# A nanobody against a PadR family regulator, mutation by mutation

The starting design is a 126-residue nanobody that sits across strands, a loop and nearby helices of a DNA-binding PadR family transcriptional regulator from Oceanotoga. Every structure and binding outcome here is a computed prediction, not a measurement.

Target: MKRCNNVLKGKGWLMSAFLLLIIAEKPIHGYNIGKKLGEFGINLKGVSNKGRIYTFLSSYEEEGYIESNWDTQYSPPRKIYNITQKGLEYLNSIEEEIVIMKDYLDHFSDRLANIKNRQG

Starting nanobody: QVQLVESGGGLVQAGGSLRLSCAASGNIGKDFLIGWYRQTPGSQRELVATIAYRRGNFAGNTNYVDSVKGRFTISGDNAKNTVYLQMSSLKPEDTAVYYCNLVDDPTEDLPEKNYWGQGTQVTVSS

The predicted pose of the binder on its target:
Amino acid sequence: MKRCNNVLKGKGWLMSAFLLLIIAEKPIHGYNIGKKLGEFGINLKGVSNKGRIYTFLSSYEEEGYIESNWDTQYSPPRKIYNITQKGLEYLNSIEEEIVIMKDYLDHFSDRLANIKNRQG
Amino acid sequence: QVQLVESGGGLVQAGGSLRLSCAASGNIGKDFLIGWYRQTPGSQRELVATIAYRRGNFAGNTNYVDSVKGRFTISGDNAKNTVYLQMSSLKPEDTAVYYCNLVDDPTEDLPEKNYWGQGTQVTVSS
């Protein structure tokens, strides 16, 4: 993949990227994903944020990046998500966009520091 | 609200066959799991078989307790939202009340839901 043309990603895209990362780390039940996102500082306040997670899960499953299975060892059974090989390849492609984002944030910090130095 | 209606139970001789049906209706999510459980008096409900409904289809992701493998088959009818348990080579040990269970995948505003039918009696005479 060549350079990403859209370097300004919203909070929704970032949430979806961490969602995929969390599933890639280990199989996980959907309701636990919100807790895991919180560990990265992603705040899921409000009812609509839970629905957003399940929308991302549905989309990723449609694209073949994740798959789900019912674990019947629990009562009631729990839906568990796993990353696929296609999902791992997609996660690797997200790295390029993350690197670009980090670079832009570094530039922002540098310019802000220059402003503070002129005041001082 | 989800309703589950079981049918097809009854009295059968050992070695015989029965077909149980579970018709699901109501506001069901896009993905769900239907299972058959059985219970004898004084015992907890035992899982018998499950089948997953995924993206508009009963996907053939089935699971069975070891004691019924090769004898029972679970299947689904997409058009009717109905699940069947075909029971063959029935034994007196299969005598129980059979319950249909549905576990619904959460929607954006709701947690997972767990629904039970009223049960249907299966009696296998020796």

Numbering is sequential along each chain rather than by antibody convention. Residues are the nanobody's unless marked as the target's.

Leu33 in CDR1 and Val103 in CDR3 rest against target Trp70 and Pro77. Asp31 and Asp105 form salt bridges with target Lys79, while Arg54 in CDR2 pairs with target Glu61. Framework residues Leu47 and Asn63 meet target Thr72.

## Around target Trp70 and Glu61

The first design combines Leu33Tyr, Asp104Tyr and Glu108Phe, and its modeled interface is likely worse than that of the start, which remains the running best. Leu33 had a hydrophobic seat, while the two CDR3 acids only grazed the target. Three aromatic rings may be too bulky, but there is no reliable pose to check.

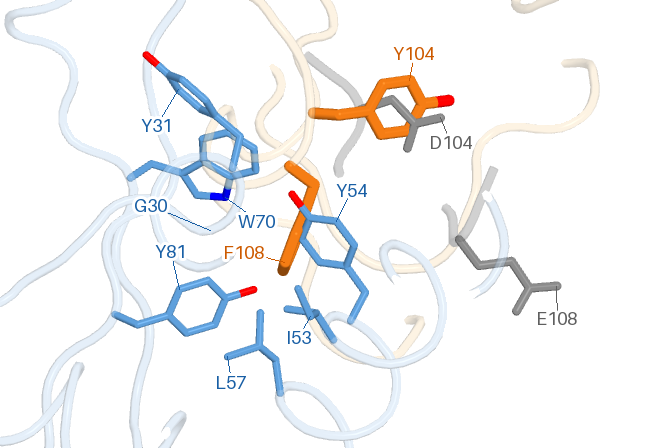
Glu108Phe and Asp104Tyr are overlaid on the earlier pose, with old side chains gray, new ones orange and target residues, including Tyr54 and Trp70, blue. Throughout, dashed lines are the polar contacts of just the one model drawn; the description keeps to bonds found in a majority of the models.

Introducing Arg55Gly leaves predicted binding essentially unchanged. This CDR2 arginine leaned on target Glu61 and glycine makes no lasting contact, so that interaction seems dispensable. The mutation is not kept.

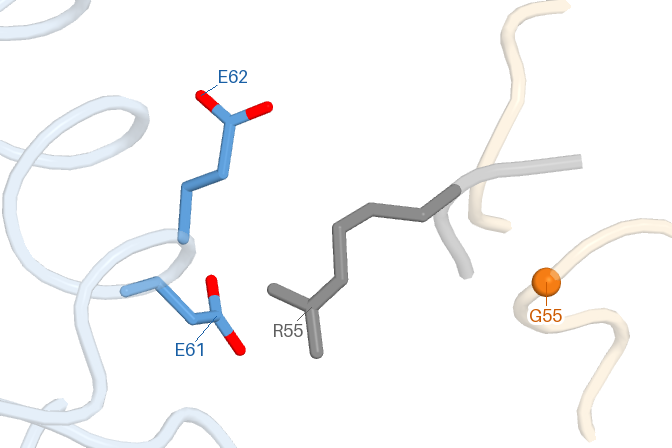
Arg55Gly is shown beside target Glu61 and Glu62.

With Leu33Phe and Arg55Tyr, the nanobody is expected to bind less avidly than the running best. The pose is uncertain, though phenylalanine may fit poorly where leucine met target Trp70 and Pro77. This design alone cannot separate the two mutations.

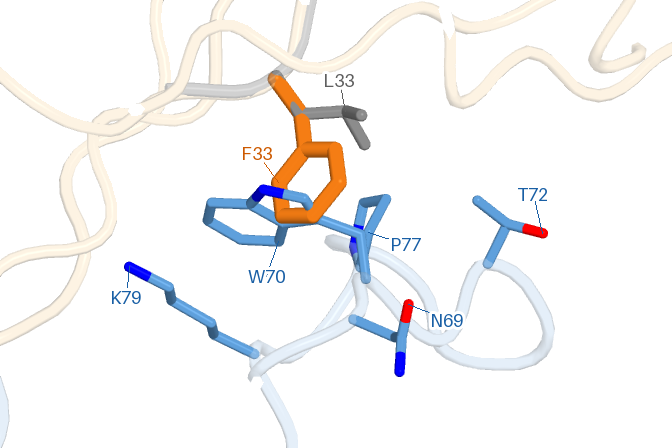
Leu33Phe is overlaid on the earlier pose near target Trp70 and Pro77.

Arg55Tyr alone gives a modeled interface about equal to the running best's and is not kept. Tyrosine only brushes target Glu61, and Arg54 now lies near the like-charged target Lys79. That tolerance points to Leu33Phe as the likelier problem in the previous design.

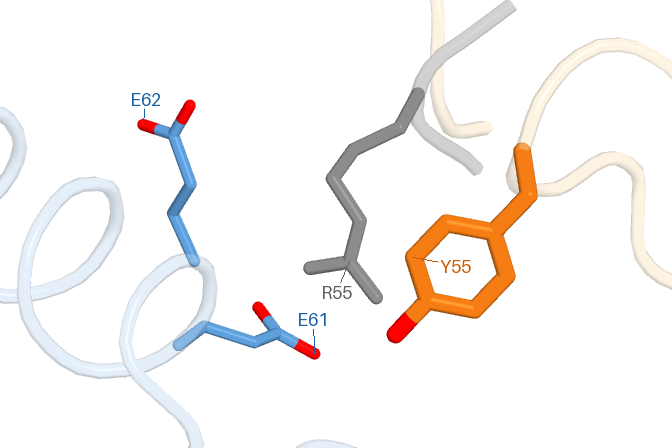
Arg55Tyr appears with target Glu61 and Glu62.

## CDR1 and CDR3 over the target's strands and loop

When Phe32Trp, Asp105Lys and Glu112Asp go in together, predicted binding weakens. Asp105 paired with target Lys79, and Glu112 hydrogen-bonded to target His29. Lysine facing lysine could be repulsive, but with three mutations and no dependable pose, that is only an inference.

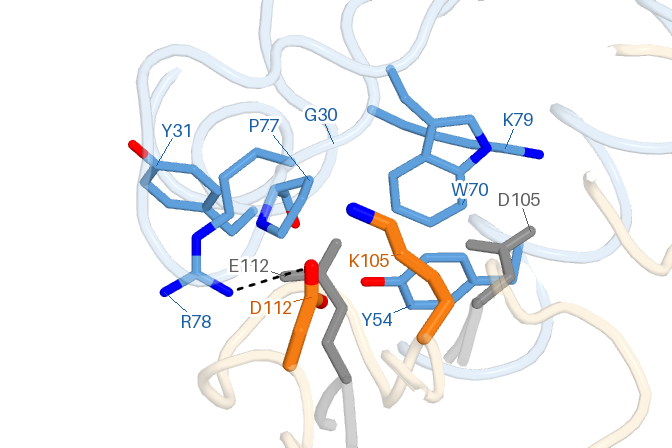
Asp105Lys and Glu112Asp are drawn with target Trp70, Arg78 and Lys79.

The design with Leu33Ser and Asn114Ser is predicted to bind less avidly than the running best. It has no trustworthy pose, but small, polar serines would plausibly cover less of target Trp70 and Pro77 than Leu33 did, and less of target Pro76 than Asn114 did.

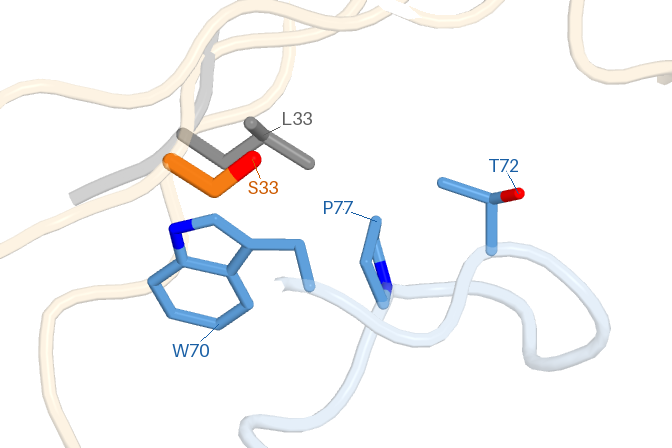
Leu33Ser is shown with target Trp70, Thr72 and Pro77.

For Val103Lys with Pro106Glu, the computed interface is likely worse than the running best's. Valine lay against target Trp70 and Pro77, and proline skimmed target Tyr54. The new arrangement is unresolved, though burying charges against these rings could be costly.

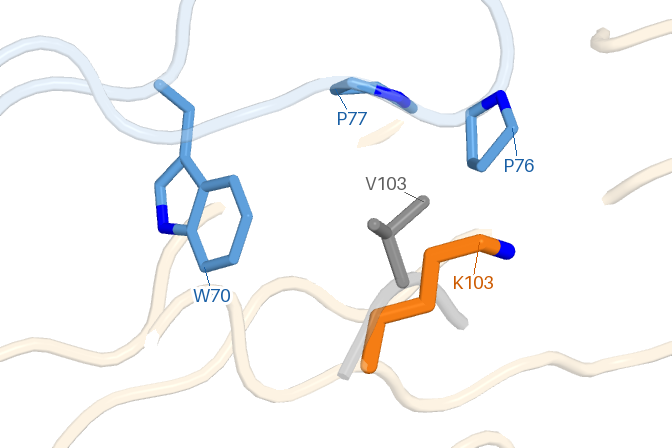
Val103Lys appears beside target Trp70, Pro76 and Pro77.

Leu33Val by itself weakens predicted binding. Valine is still hydrophobic, but it is shorter and branches nearer the backbone. No firm pose emerges, yet the result suggests that contact with target Trp70 and Pro77 depends on leucine's reach and shape.

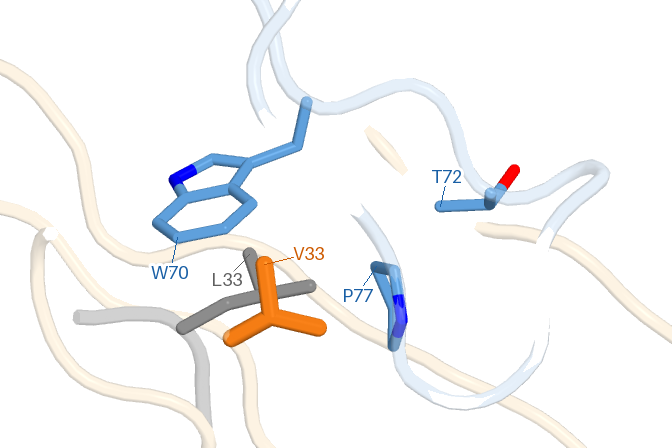
Leu33Val is drawn with target Trp70, Thr72 and Pro77.

With Phe32Leu, the nanobody is expected to bind less avidly than the running best, still the starting design. Phe32 only grazed target Trp70 and the new pose is uncertain, so contacts do not explain this. Perhaps the ring supports CDR1's shape.

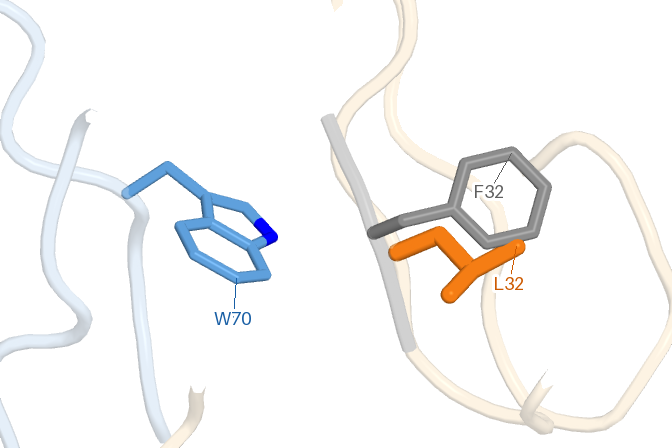
Phe32Leu is shown next to target Trp70.

## CDR1 and CDR2 near target Ser68

Combining Phe32Tyr, Arg54Lys and Asn114Glu gives a modeled interface likely better than the running best's, and all three carry forward. Lys54 keeps the salt bridge to target Glu61 and the hydrogen bond to the backbone of target Ser68, and adds one to that serine's side chain. Tyr32 still grazes target Trp70, and Glu114 still rests on target Pro76. The extra bond may help, but no mutation is tested alone.

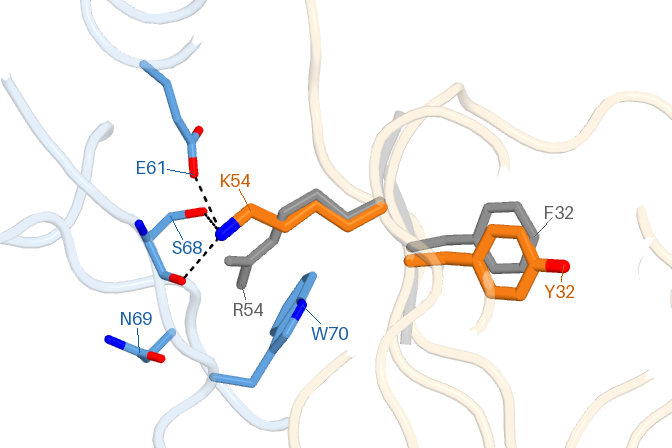
Arg54Lys and Phe32Tyr appear with target Glu61, Ser68 and Trp70.

Adding Asp31Gln, Ala52Gln and Lys54Tyr weakens predicted binding sharply. Neutral replacements cannot reproduce the salt bridges from Asp31 to target Lys79 and from Lys54 to target Glu61. Gln52 also adds bulk where alanine just reached target Trp70. Any of these could matter, and no reliable pose distinguishes them.

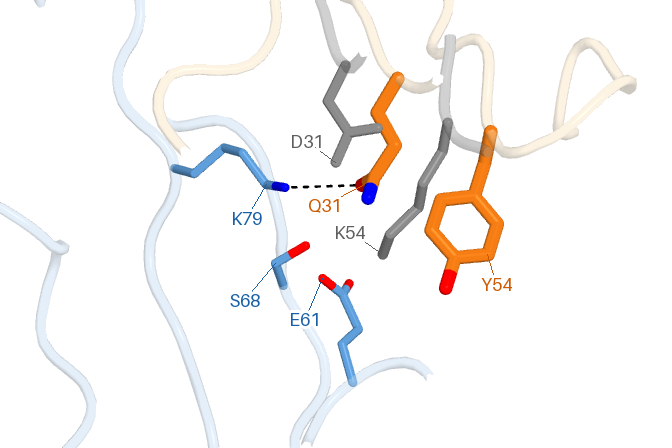
Lys54Tyr and Asp31Gln are drawn with target Glu61, Ser68 and Lys79.

## Along CDR3

The nanobody with Pro111Lys is predicted to bind more avidly and becomes the running best. Neither residue holds a steady target contact, but the neighbors change. Pro106 settles against target Lys79, Glu108 makes a backbone-to-backbone hydrogen bond with target Gly51, and Leu110 meets target Lys50, while Glu112 leaves target His29. Removing proline's backbone constraint may let the loop reseat.

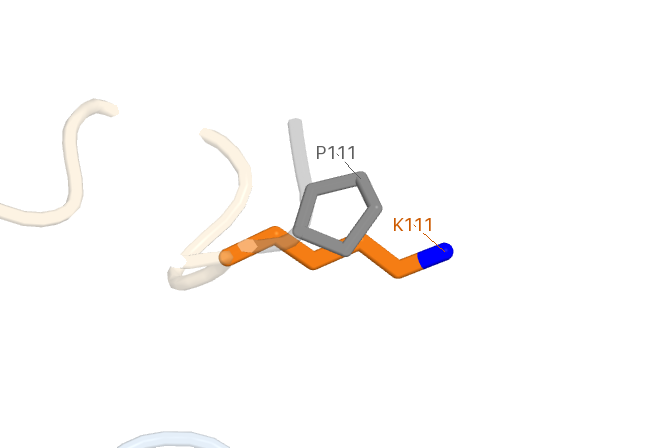
Pro111Lys is shown with no target residue close enough to draw.

With Asp105Glu and Glu112Ser, the computed interface is likely better than the running best's, and both are kept. Residue 105 gives up its salt bridge to target Lys79. Residue 112 loses its packing against target Trp70 and Arg78 and its hydrogen bond to the backbone of target Lys79. Both now merely brush target Trp70. Meanwhile, Asp31 gains a hydrogen bond to that tryptophan and Glu108 lies against target Tyr54. These gains may outweigh the losses, even with Lys54 now near the positive target Lys79.

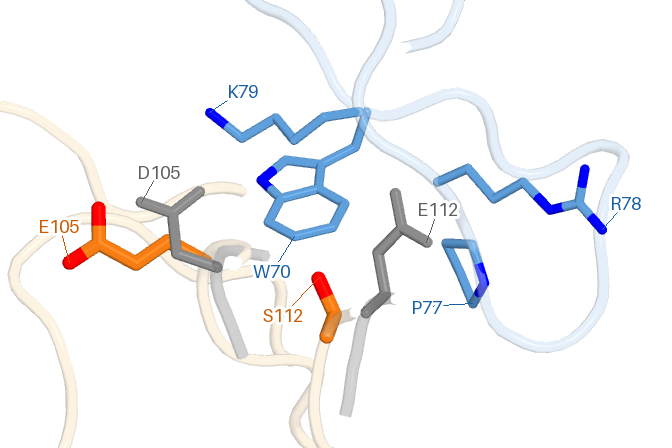
Glu112Ser and Asp105Glu appear with target Trp70, Arg78 and Lys79.

## The target's helices and neighboring strands

Introducing Arg55His leaves predicted binding about the same, so arginine stays. Its faint contact with target Glu61 disappears with histidine, again suggesting that this position contributes little.

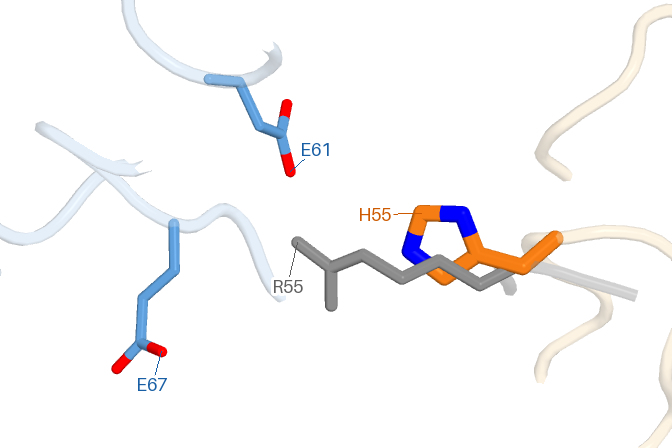
Arg55His is drawn near target Glu61 and Glu67.

The Glu108Leu design is expected to bind less avidly than the running best. Leucine contacts target Val47 instead of target Tyr54. Glu105 takes up that tyrosine and pairs with target Lys79, but Asp31 loses its bond to target Trp70 and Leu110 leaves target Lys50. The hydrophobic replacement seems to draw CDR3 into a less favorable arrangement.

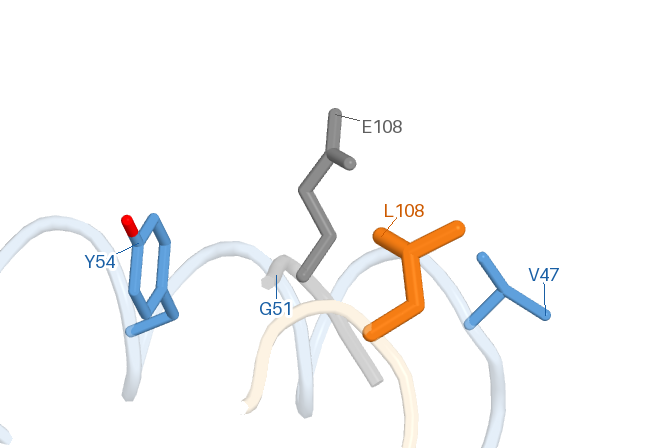
Glu108Leu is shown with target Val47, Gly51 and Tyr54.

For Asp31Trp, Val103Leu and Glu114Val, the modeled interface is likely far worse than the running best's. Tryptophan removes the charge that paired with target Lys79, leucine may crowd target Trp70 and Pro77, and valine replaces the side chain resting on target Pro76. Without a dependable pose, the blame cannot be divided.

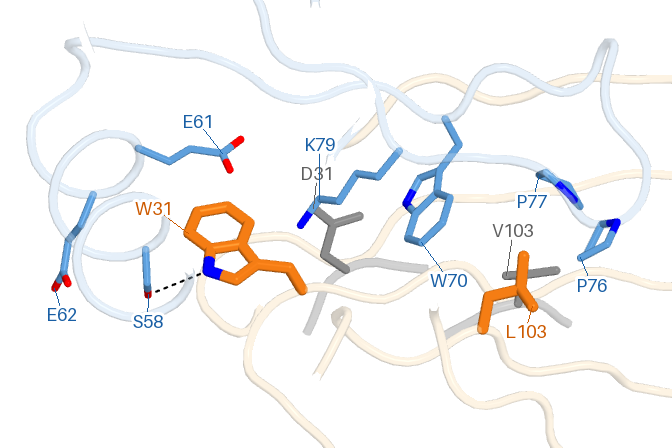
Asp31Trp and Val103Leu appear with target Glu61, Trp70, Pro77 and Lys79.

When Gly29Phe, Arg55Gly and Asp104Gln are introduced, predicted binding weakens. None of these positions does more than graze the target, before or after, so the effect looks indirect. Asp31 loses its bond to target Trp70 and Pro106 leaves target Lys79, and new contacts from Glu105, Thr107 and Ser112 apparently do not compensate. Arg55Gly was neutral earlier, which casts suspicion on the other two.

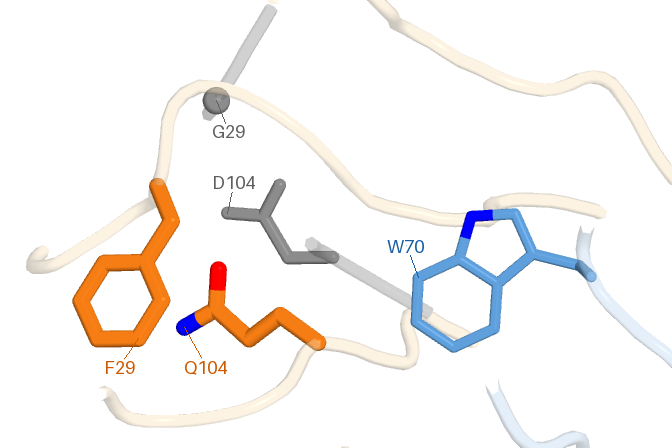
Asp104Gln and Gly29Phe are drawn with target Trp70.

## The whole interface

The overall best design carries Phe32Tyr, Arg54Lys, Asp105Glu, Pro111Lys, Glu112Ser and Asn114Glu. Its predicted binding is far better than the start's, with moderate confidence in the modeled interface.

Final nanobody: QVQLVESGGGLVQAGGSLRLSCAASGNIGKDYLIGWYRQTPGSQRELVATIAYKRGNFAGNTNYVDSVKGRFTISGDNAKNTVYLQMSSLKPEDTAVYYCNLVDEPTEDLKSKEYWGQGTQVTVSS

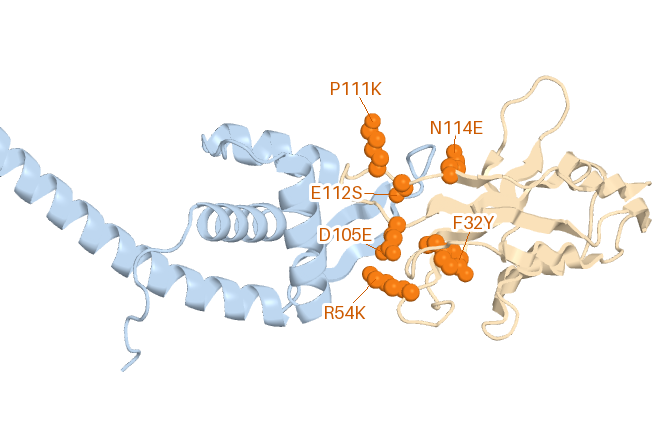
The final complex shows the target in pale blue and the nanobody in pale orange, with side chains that differ from the start as orange spheres.

The predictions favor closely sized aliphatic side chains, Leu33 and Val103, against target Trp70 and Pro77. Around them, they favor an acid at 31 for target Lys79, a base at 54 for target Glu61 and Ser68, and probably an aromatic ring at 32. Leu47 and Asn63 hold target Thr72, Asn61 bonds to target Asn69, and Glu114 covers target Pro76.

CDR3 fares best in the models with lysine replacing proline at 111 and Glu105 paired with Ser112. In that arrangement, Pro106 meets target Lys79, Glu108 meets target Tyr54, and Leu110 lies across target Gly30, Lys50, Ile53 and Tyr54. Position 55 tolerates glycine, tyrosine or histidine.

The predictions argue against resizing Leu33 or placing leucine at 32 or 108. Less directly, since those mutations came in groups, they also discourage replacing Val103 or removing the charges at 31 and 54.